User: What is the target, and where does the binder sit on it?

Target: MDSRVRSHSVAIELADELIELERAAWTEQQEGQLTVETSMRVHAAITAHAEATGQPRAQVEQALKKSVRYPDGPPPR

Starting minibinder: SAKHIAALIFQAVTSDVDENDVDNIVKTTMRKVSSKEELEELIEELEDALEKAPEVLDKKEERILRKIIRKLKKILKRM

Structure prediction before any mutation:
């Protein structure tokens, strides 16, 4: 009996509030106006979201930045 | 500006950095700094960030930030 079912899929859940915070920070960074306070807010929010959802922090951060910074394409090779 | 450069350093420190990255971060920072006065302002901004660090940084990140500040202060003294 062949039971090699690879049904595991990991989808990173991202809250709209987290996405909007990263979007605001990315906009500030592109304009040369990013501040340490904004960077701290994003960092803390990623940590809190990962803890609340049981998702790995590194994967949450990667998915968040990919969705905001590269909305139309794959990441650079 | 010194505030923006500090924000970029903080972002770099929190992006899965280790001690091997410190010299590259300092090098990159010095390419952005345009004057002795701007470097002085940058160091002040980073020290302010470090004061808040226990709330947001883990111990590794805090250690790396302290090392970056120390190297920047060393450069400042040669200017």
């Amino acid at each position: 009996m062949d039971s090699r079912v690879r049904s595991h899929s990991v989808a990173i859940e991202l809250a709209d509030e987290l996405i909007e915070l990263e979007r605001a920070a990315w906009t500030e960074q592109q304009e040369g106006q990013l501040t340490v306070e904004t960077s701290m807010r994003v960092h803390a929010a990623i940590t809190a979201h990962a803890e609340a959802t049981g998702q790995p922090r590194a994967q949450v951060e990667q998915a968040l930045k990919k969705s905001v910074r590269y909305p139309d394409g794959p990441p650079p090779r | 500006s010194a505030k923006h450069i500090a924000a970029l350093i903080f972002q770099a420190v929190t992006s899965d950095v280790d001690e091997n990255d410190v010299d590259n971060i300092v090098k990159t920072t010095m390419r952005k700094v345009s004057s002795k006065e701007e470097l002085e302002e940058l160091i002040e901004e980073l020290e302010d960030a470090l004061e808040k660090a226990p709330e947001v940084l883990d111990k590794k990140e805090e250690r790396i930030l302290r090392k970056i500040i120390r190297k920047l202060k060393k450069i400042l003294k040669r200017m």

Expert: It is an ANTAR domain-containing protein from the Terrabacteria group. The 79-residue binder lays its first helix across target Q29, the loop at G32 to T35, and the helical face bearing V36, S39, M40 and H43. All structures and outcomes here are computed, not measured.

User: So if I introduce H4N and F10T into the binder, does binding go down?

Expert: No, predicted binding holds about steady. N4 keeps histidine's hydrogen bond to the target L34 backbone, though with less packing. T10 still meets target S39 and M40 but no longer V36. The starting design remains the current lead.

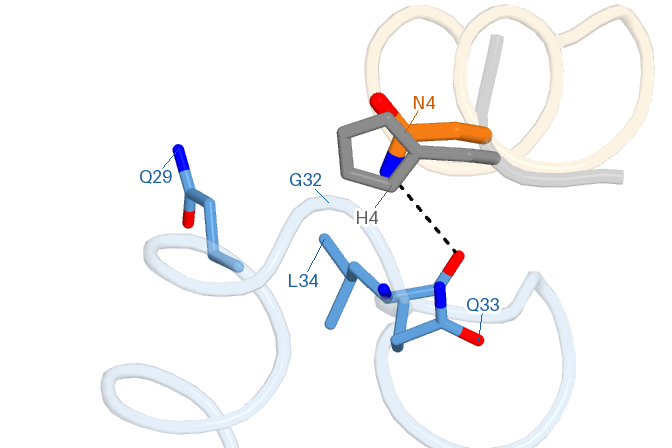
H4N by target Q29 and G32 to L34, with the old side chain gray, the new one orange and target residues blue. Here and below, any dashes link polar atoms that lie close in one sampled model; some don't hold up in repeat predictions, and the text doesn't count them.

User: What would you expect H4Y and A7Y to do to binding strength?

Expert: Probably weaken it greatly, so neither is kept. The design has no reliable placement. Binder A7 fitted against target L34, T35 and V36, where a ring may lack room.

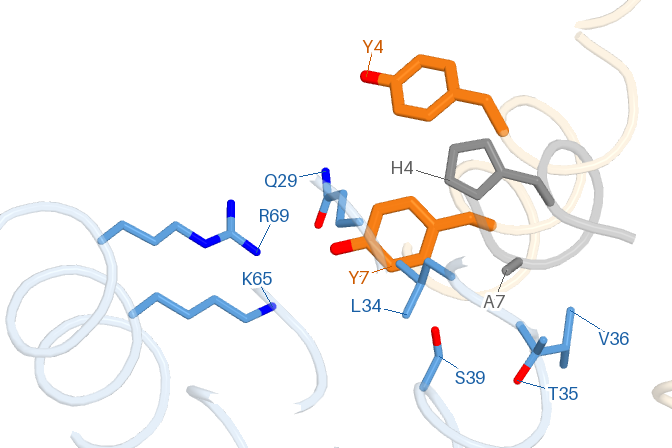
A7Y and H4Y with target Q29, L34, V36 and S39.

User: Would you expect Q11V and A49W to destabilise the complex?

Expert: Yes, it is likely destabilised, and the current lead stands. Valine's side chain cannot replace the hydrogen bond from binder Q11 to target Q29, while A49 only grazed target V36 and M40. The new geometry is uncertain, and so is the cause.

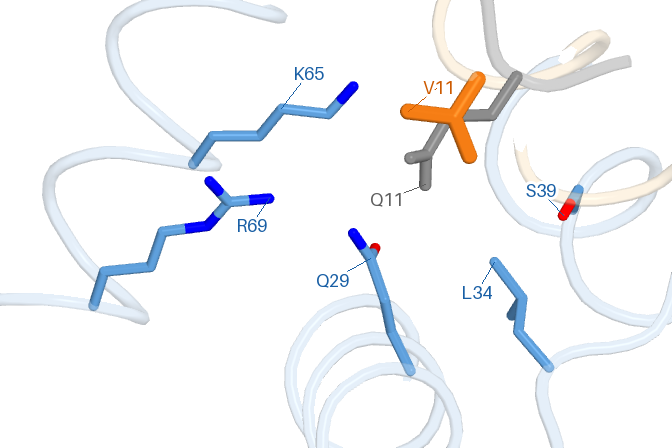
Q11V with target Q29, L34 and S39.

User: If I introduce A6M and V56I, does binding go down?

Expert: Yes, it is predicted to drop, so both are discarded. Binder A6 skimmed target V36, and V56 rested on target M40 and H43. Extra bulk may fit poorly, but the new arrangement is too uncertain to tell.

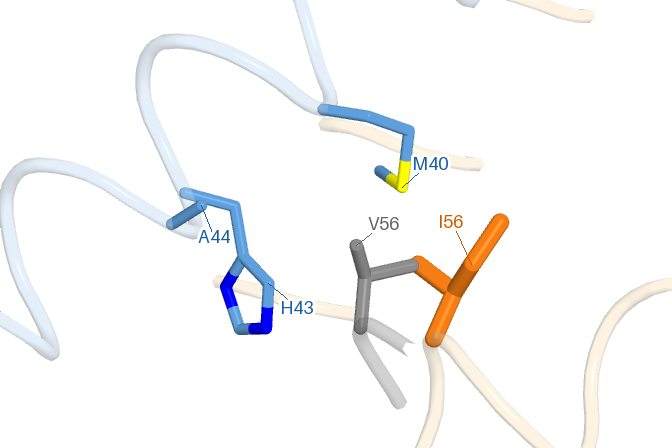
V56I with target M40, H43 and A44.

User: What should L8A and S15N do to binding, if anything?

Expert: Probably weaken it, leaving the current lead in place. Binder L8 leaned on target Q29, while S15 hardly reached target E61 and K65. There is no dependable new structure to explain the loss.

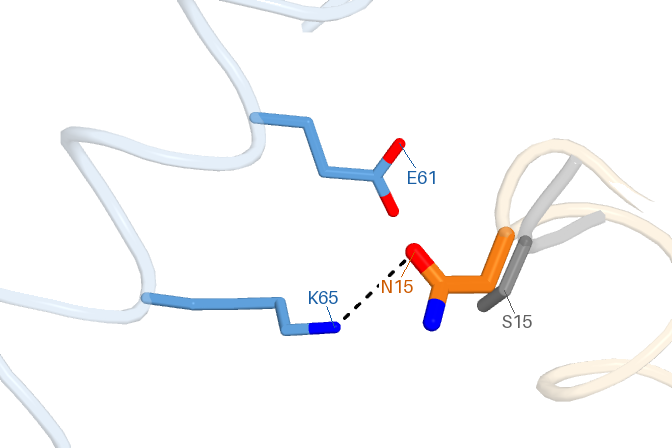
S15N with target E61 and K65.

User: Would K3E and K52R destabilise the complex?

Expert: No, stability likely stays about the same, and neither is adopted. E3 settles against target T35, R52 meets target M40 as lysine did, and binder D58 gains a salt bridge to target R57. Lost packing at binder F10 and V56 may offset the gains.

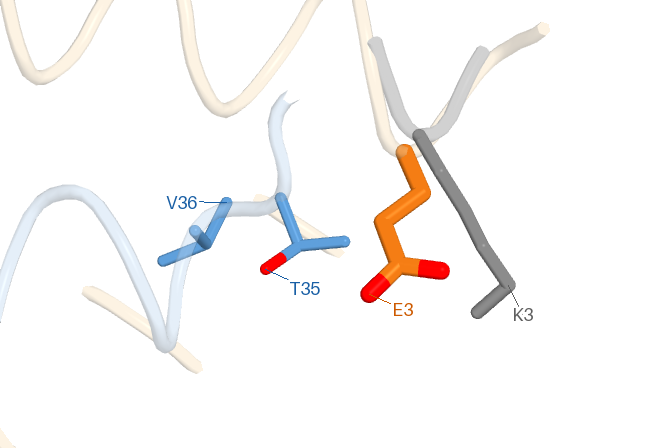
K3E with target T35 and V36.

User: So if I introduce A7G and F10M, does binding go down?

Expert: No, it is predicted to go up, and this design becomes the current lead. G7 trades alanine's packing for a backbone hydrogen bond to target S39, perhaps because losing the methyl allows a closer approach. Flexible M10 keeps phenylalanine's contacts with target V36, S39 and M40, and binder H4 adds a hydrogen bond to the target Q33 backbone.

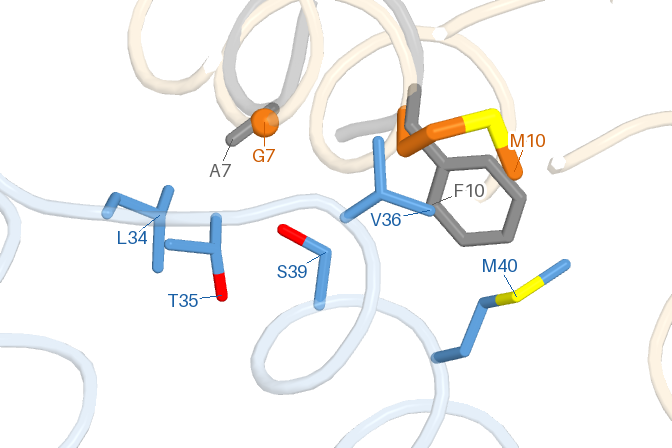
A7G and F10M with target L34, V36, S39 and M40.

User: What would you expect from K3M and L8Y?

Expert: Probably weaker binding, so they are dropped. M3 gains contact with target T35, but Y8 gives up leucine's contact with target Q29. Binder H4 also loses its hydrogen bonds to the target loop, which may be the greater cost.

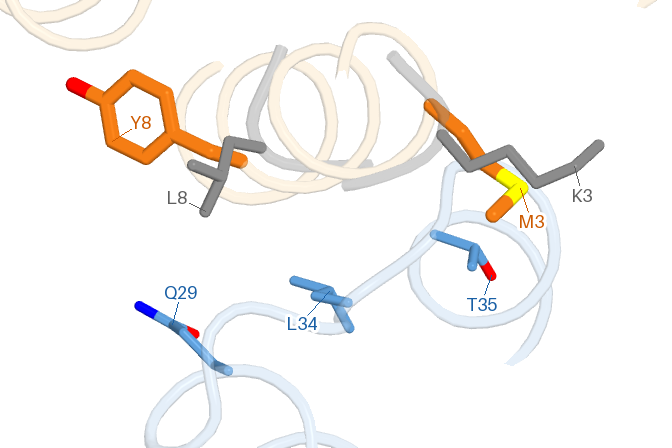
K3M and L8Y with target Q29, L34 and T35.

User: Would you expect A6G and A53W to destabilise the complex?

Expert: No, stability is likely similar, so the current lead stays. Binder position 6 still only brushes target V36. W53 lies against target E37 and M40, where alanine did little, but binder V56 loses its backbone hydrogen bond to target H43, possibly cancelling the benefit.

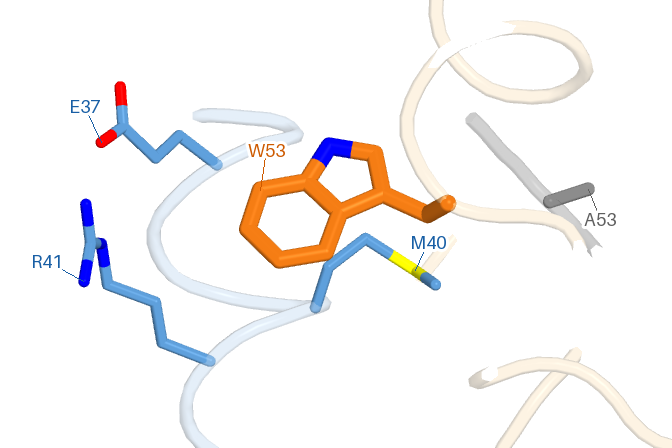
A53W with target E37, M40 and R41.

User: If I introduce H4Q and G7A, does binding go down?

Expert: Yes, predicted binding falls sharply, and both are rejected. Binder H4 hydrogen-bonded to the target Q33 and L34 backbone, and G7 to target S39. Both attachments may be disturbed, though the design cannot be placed reliably.

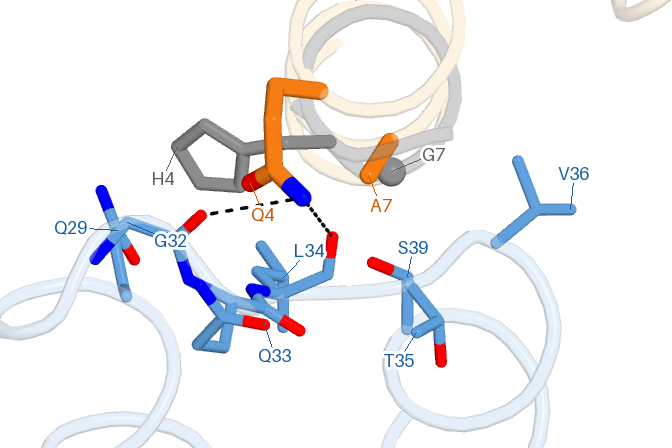
H4Q and G7A with target Q33, L34, V36 and S39.

User: What would G7A and E37K do to binding strength?

Expert: Probably weaken it, so the current lead holds. A7 regains contact with target L34, T35 and V36 but loses the hydrogen bond to target S39. Binder position 37 has no lasting target contact either way, which suggests the restored methyl is responsible.

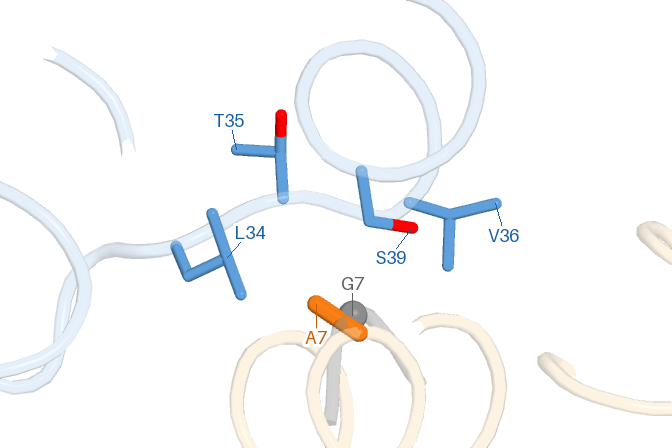
G7A with target L34, T35, V36 and S39.

User: Would A53Y and E61H destabilise the complex?

Expert: No, it is likely stabilised greatly, making this the current lead. Y53 covers target V36 and M40, far beyond alanine's reach, and binder T14 and L57 also close on M40. Binder H61 loses glutamate's hydrogen bond to target H43. Burying the hydrophobic patch plausibly explains the gain, though neither mutation is tested alone.

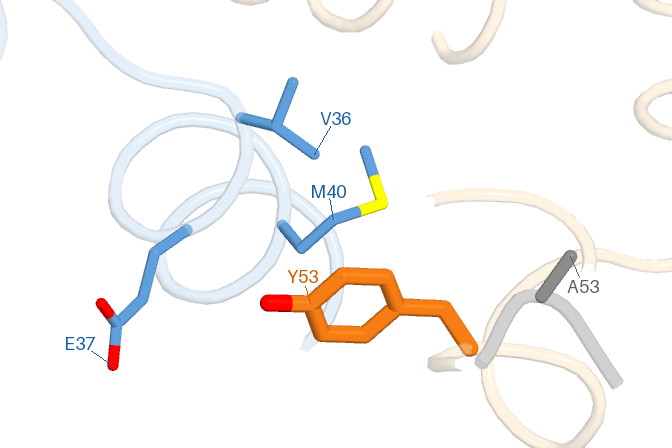
A53Y with target V36, E37 and M40.

User: So if I introduce L8V and V56L, does binding go down?

Expert: No, it is predicted to rise, and both join the current lead. V8 loses contact with target Q29. L56 keeps the backbone hydrogen bond to target H43 while its packing shifts from H43 to target M40 and A44, a nonpolar surface that may suit the longer leucine.

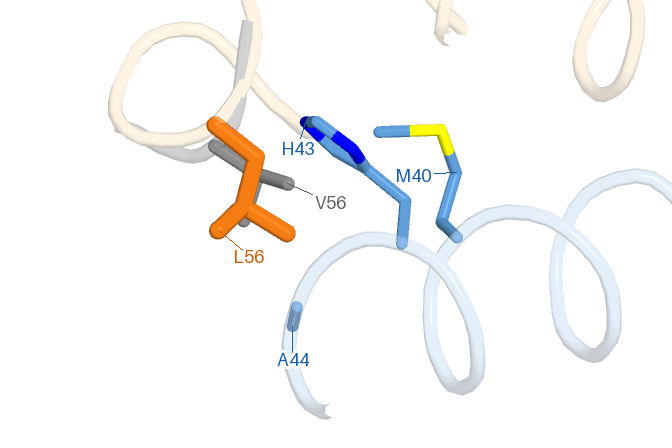
V56L with target M40, H43 and A44.

User: What would you expect A6L and Y53F to do?

Expert: Probably weaken binding greatly, so neither is carried forward. L6 now presses on target V36, while F53 leaves target V36 and M40 for E37. Binder H4 also loses its hold on target G32 and L34. The added leucine bulk or the missing hydroxyl could be shifting the binder.

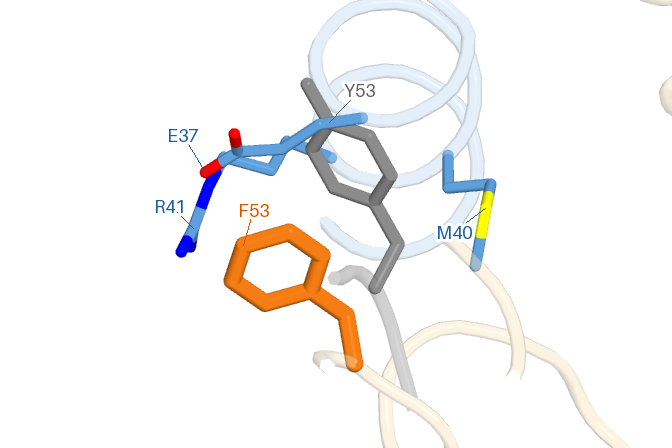
Y53F with target E37, M40 and R41, the old binder laid onto the new pose.

User: Would you expect G7Y and Y53L to destabilise the complex?

Expert: Yes, likely severely, and the current lead stays. No trustworthy structure emerges, but tyrosine may crowd the spot where G7 met target S39, and leucine may cover target V36 and M40 less well than Y53.

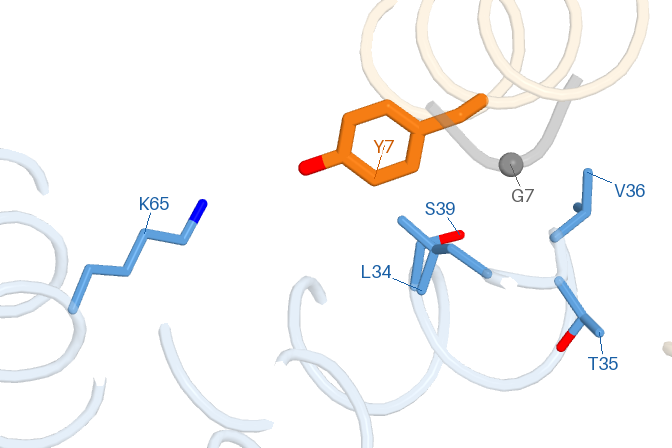
G7Y with target L34, T35, V36 and S39.

User: If I introduce H4L and L56S, does binding go down?

Expert: Yes, it is predicted to drop steeply, so both are set aside. L4 touches target Q33 but lacks histidine's hydrogen bonds. S56 keeps its backbone bond to target H43 yet loses the packing on target M40 and A44. Binder Q11 also loses its bond to target Q29.

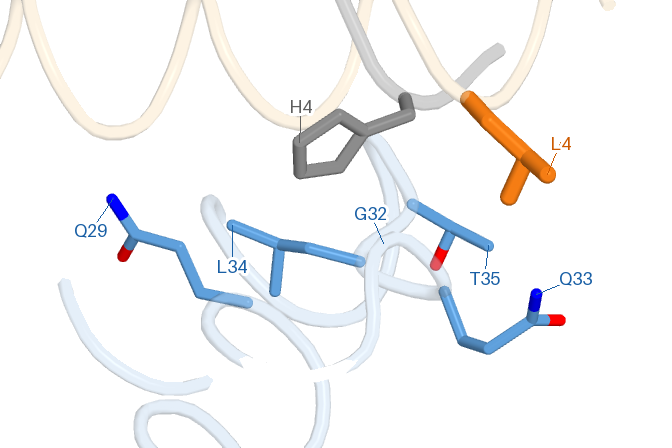
H4L with target Q29 and G32 to T35.

User: What should G7W and Y53F do to binding, if anything?

Expert: Probably weaken it greatly, so the current lead is unchanged. The new contacts are uncertain. Tryptophan may block glycine's close approach to target S39, and removing the hydroxyl may unsettle the ring over target V36 and M40.

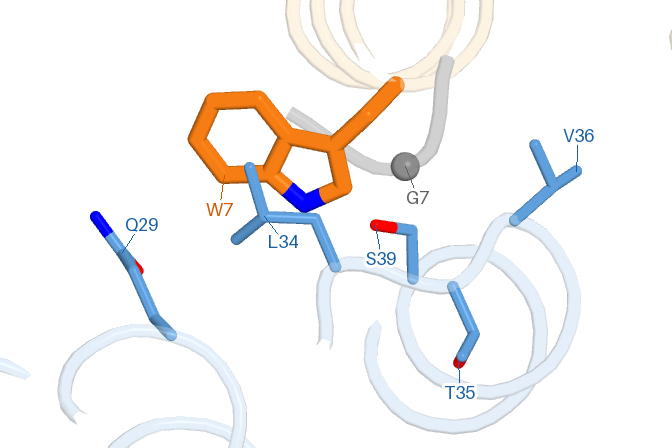
G7W with target L34, T35, V36 and S39.

User: Which design is best overall?

Expert: The one carrying A7G, L8V, F10M, A53Y, V56L and E61H. Its interface is confidently modelled, and its predicted binding is far better than the start's.

Sequence: SAKHIAGVIMQAVTSDVDENDVDNIVKTTMRKVSSKEELEELIEELEDALEKYPELLDKKHERILRKIIRKLKKILKRM

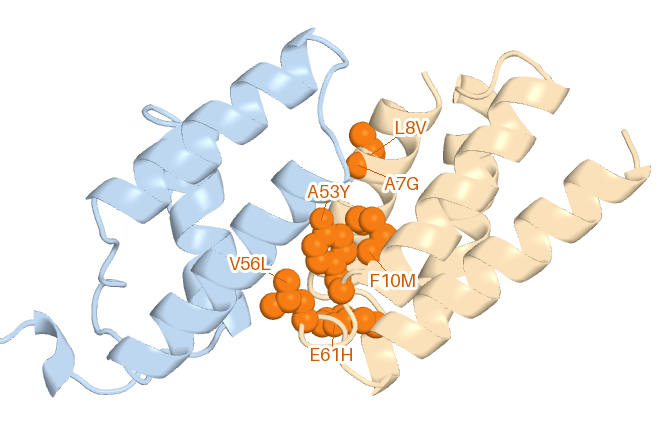
The final complex, with the target pale blue, the binder pale orange and side chains that differ from the start as orange spheres.

User: What does this target want from a binder?

Expert: The predictions favor nonpolar cover around target V36, M40 and A44, supplied by binder M10, T14, Y53, L56 and L57. They also favor hydrogen bonds from binder H4 to the target loop backbone, from Q11 to target Q29, and from the L56 backbone to target H43. Glycine is preferred at binder position 7, where the backbone meets target S39.

They disfavor designs with bulk at binder position 7, nonpolar replacements at 4 or 11, serine at 56, or phenylalanine or leucine in place of Y53. Because the mutations came in pairs, each single-position preference remains an inference.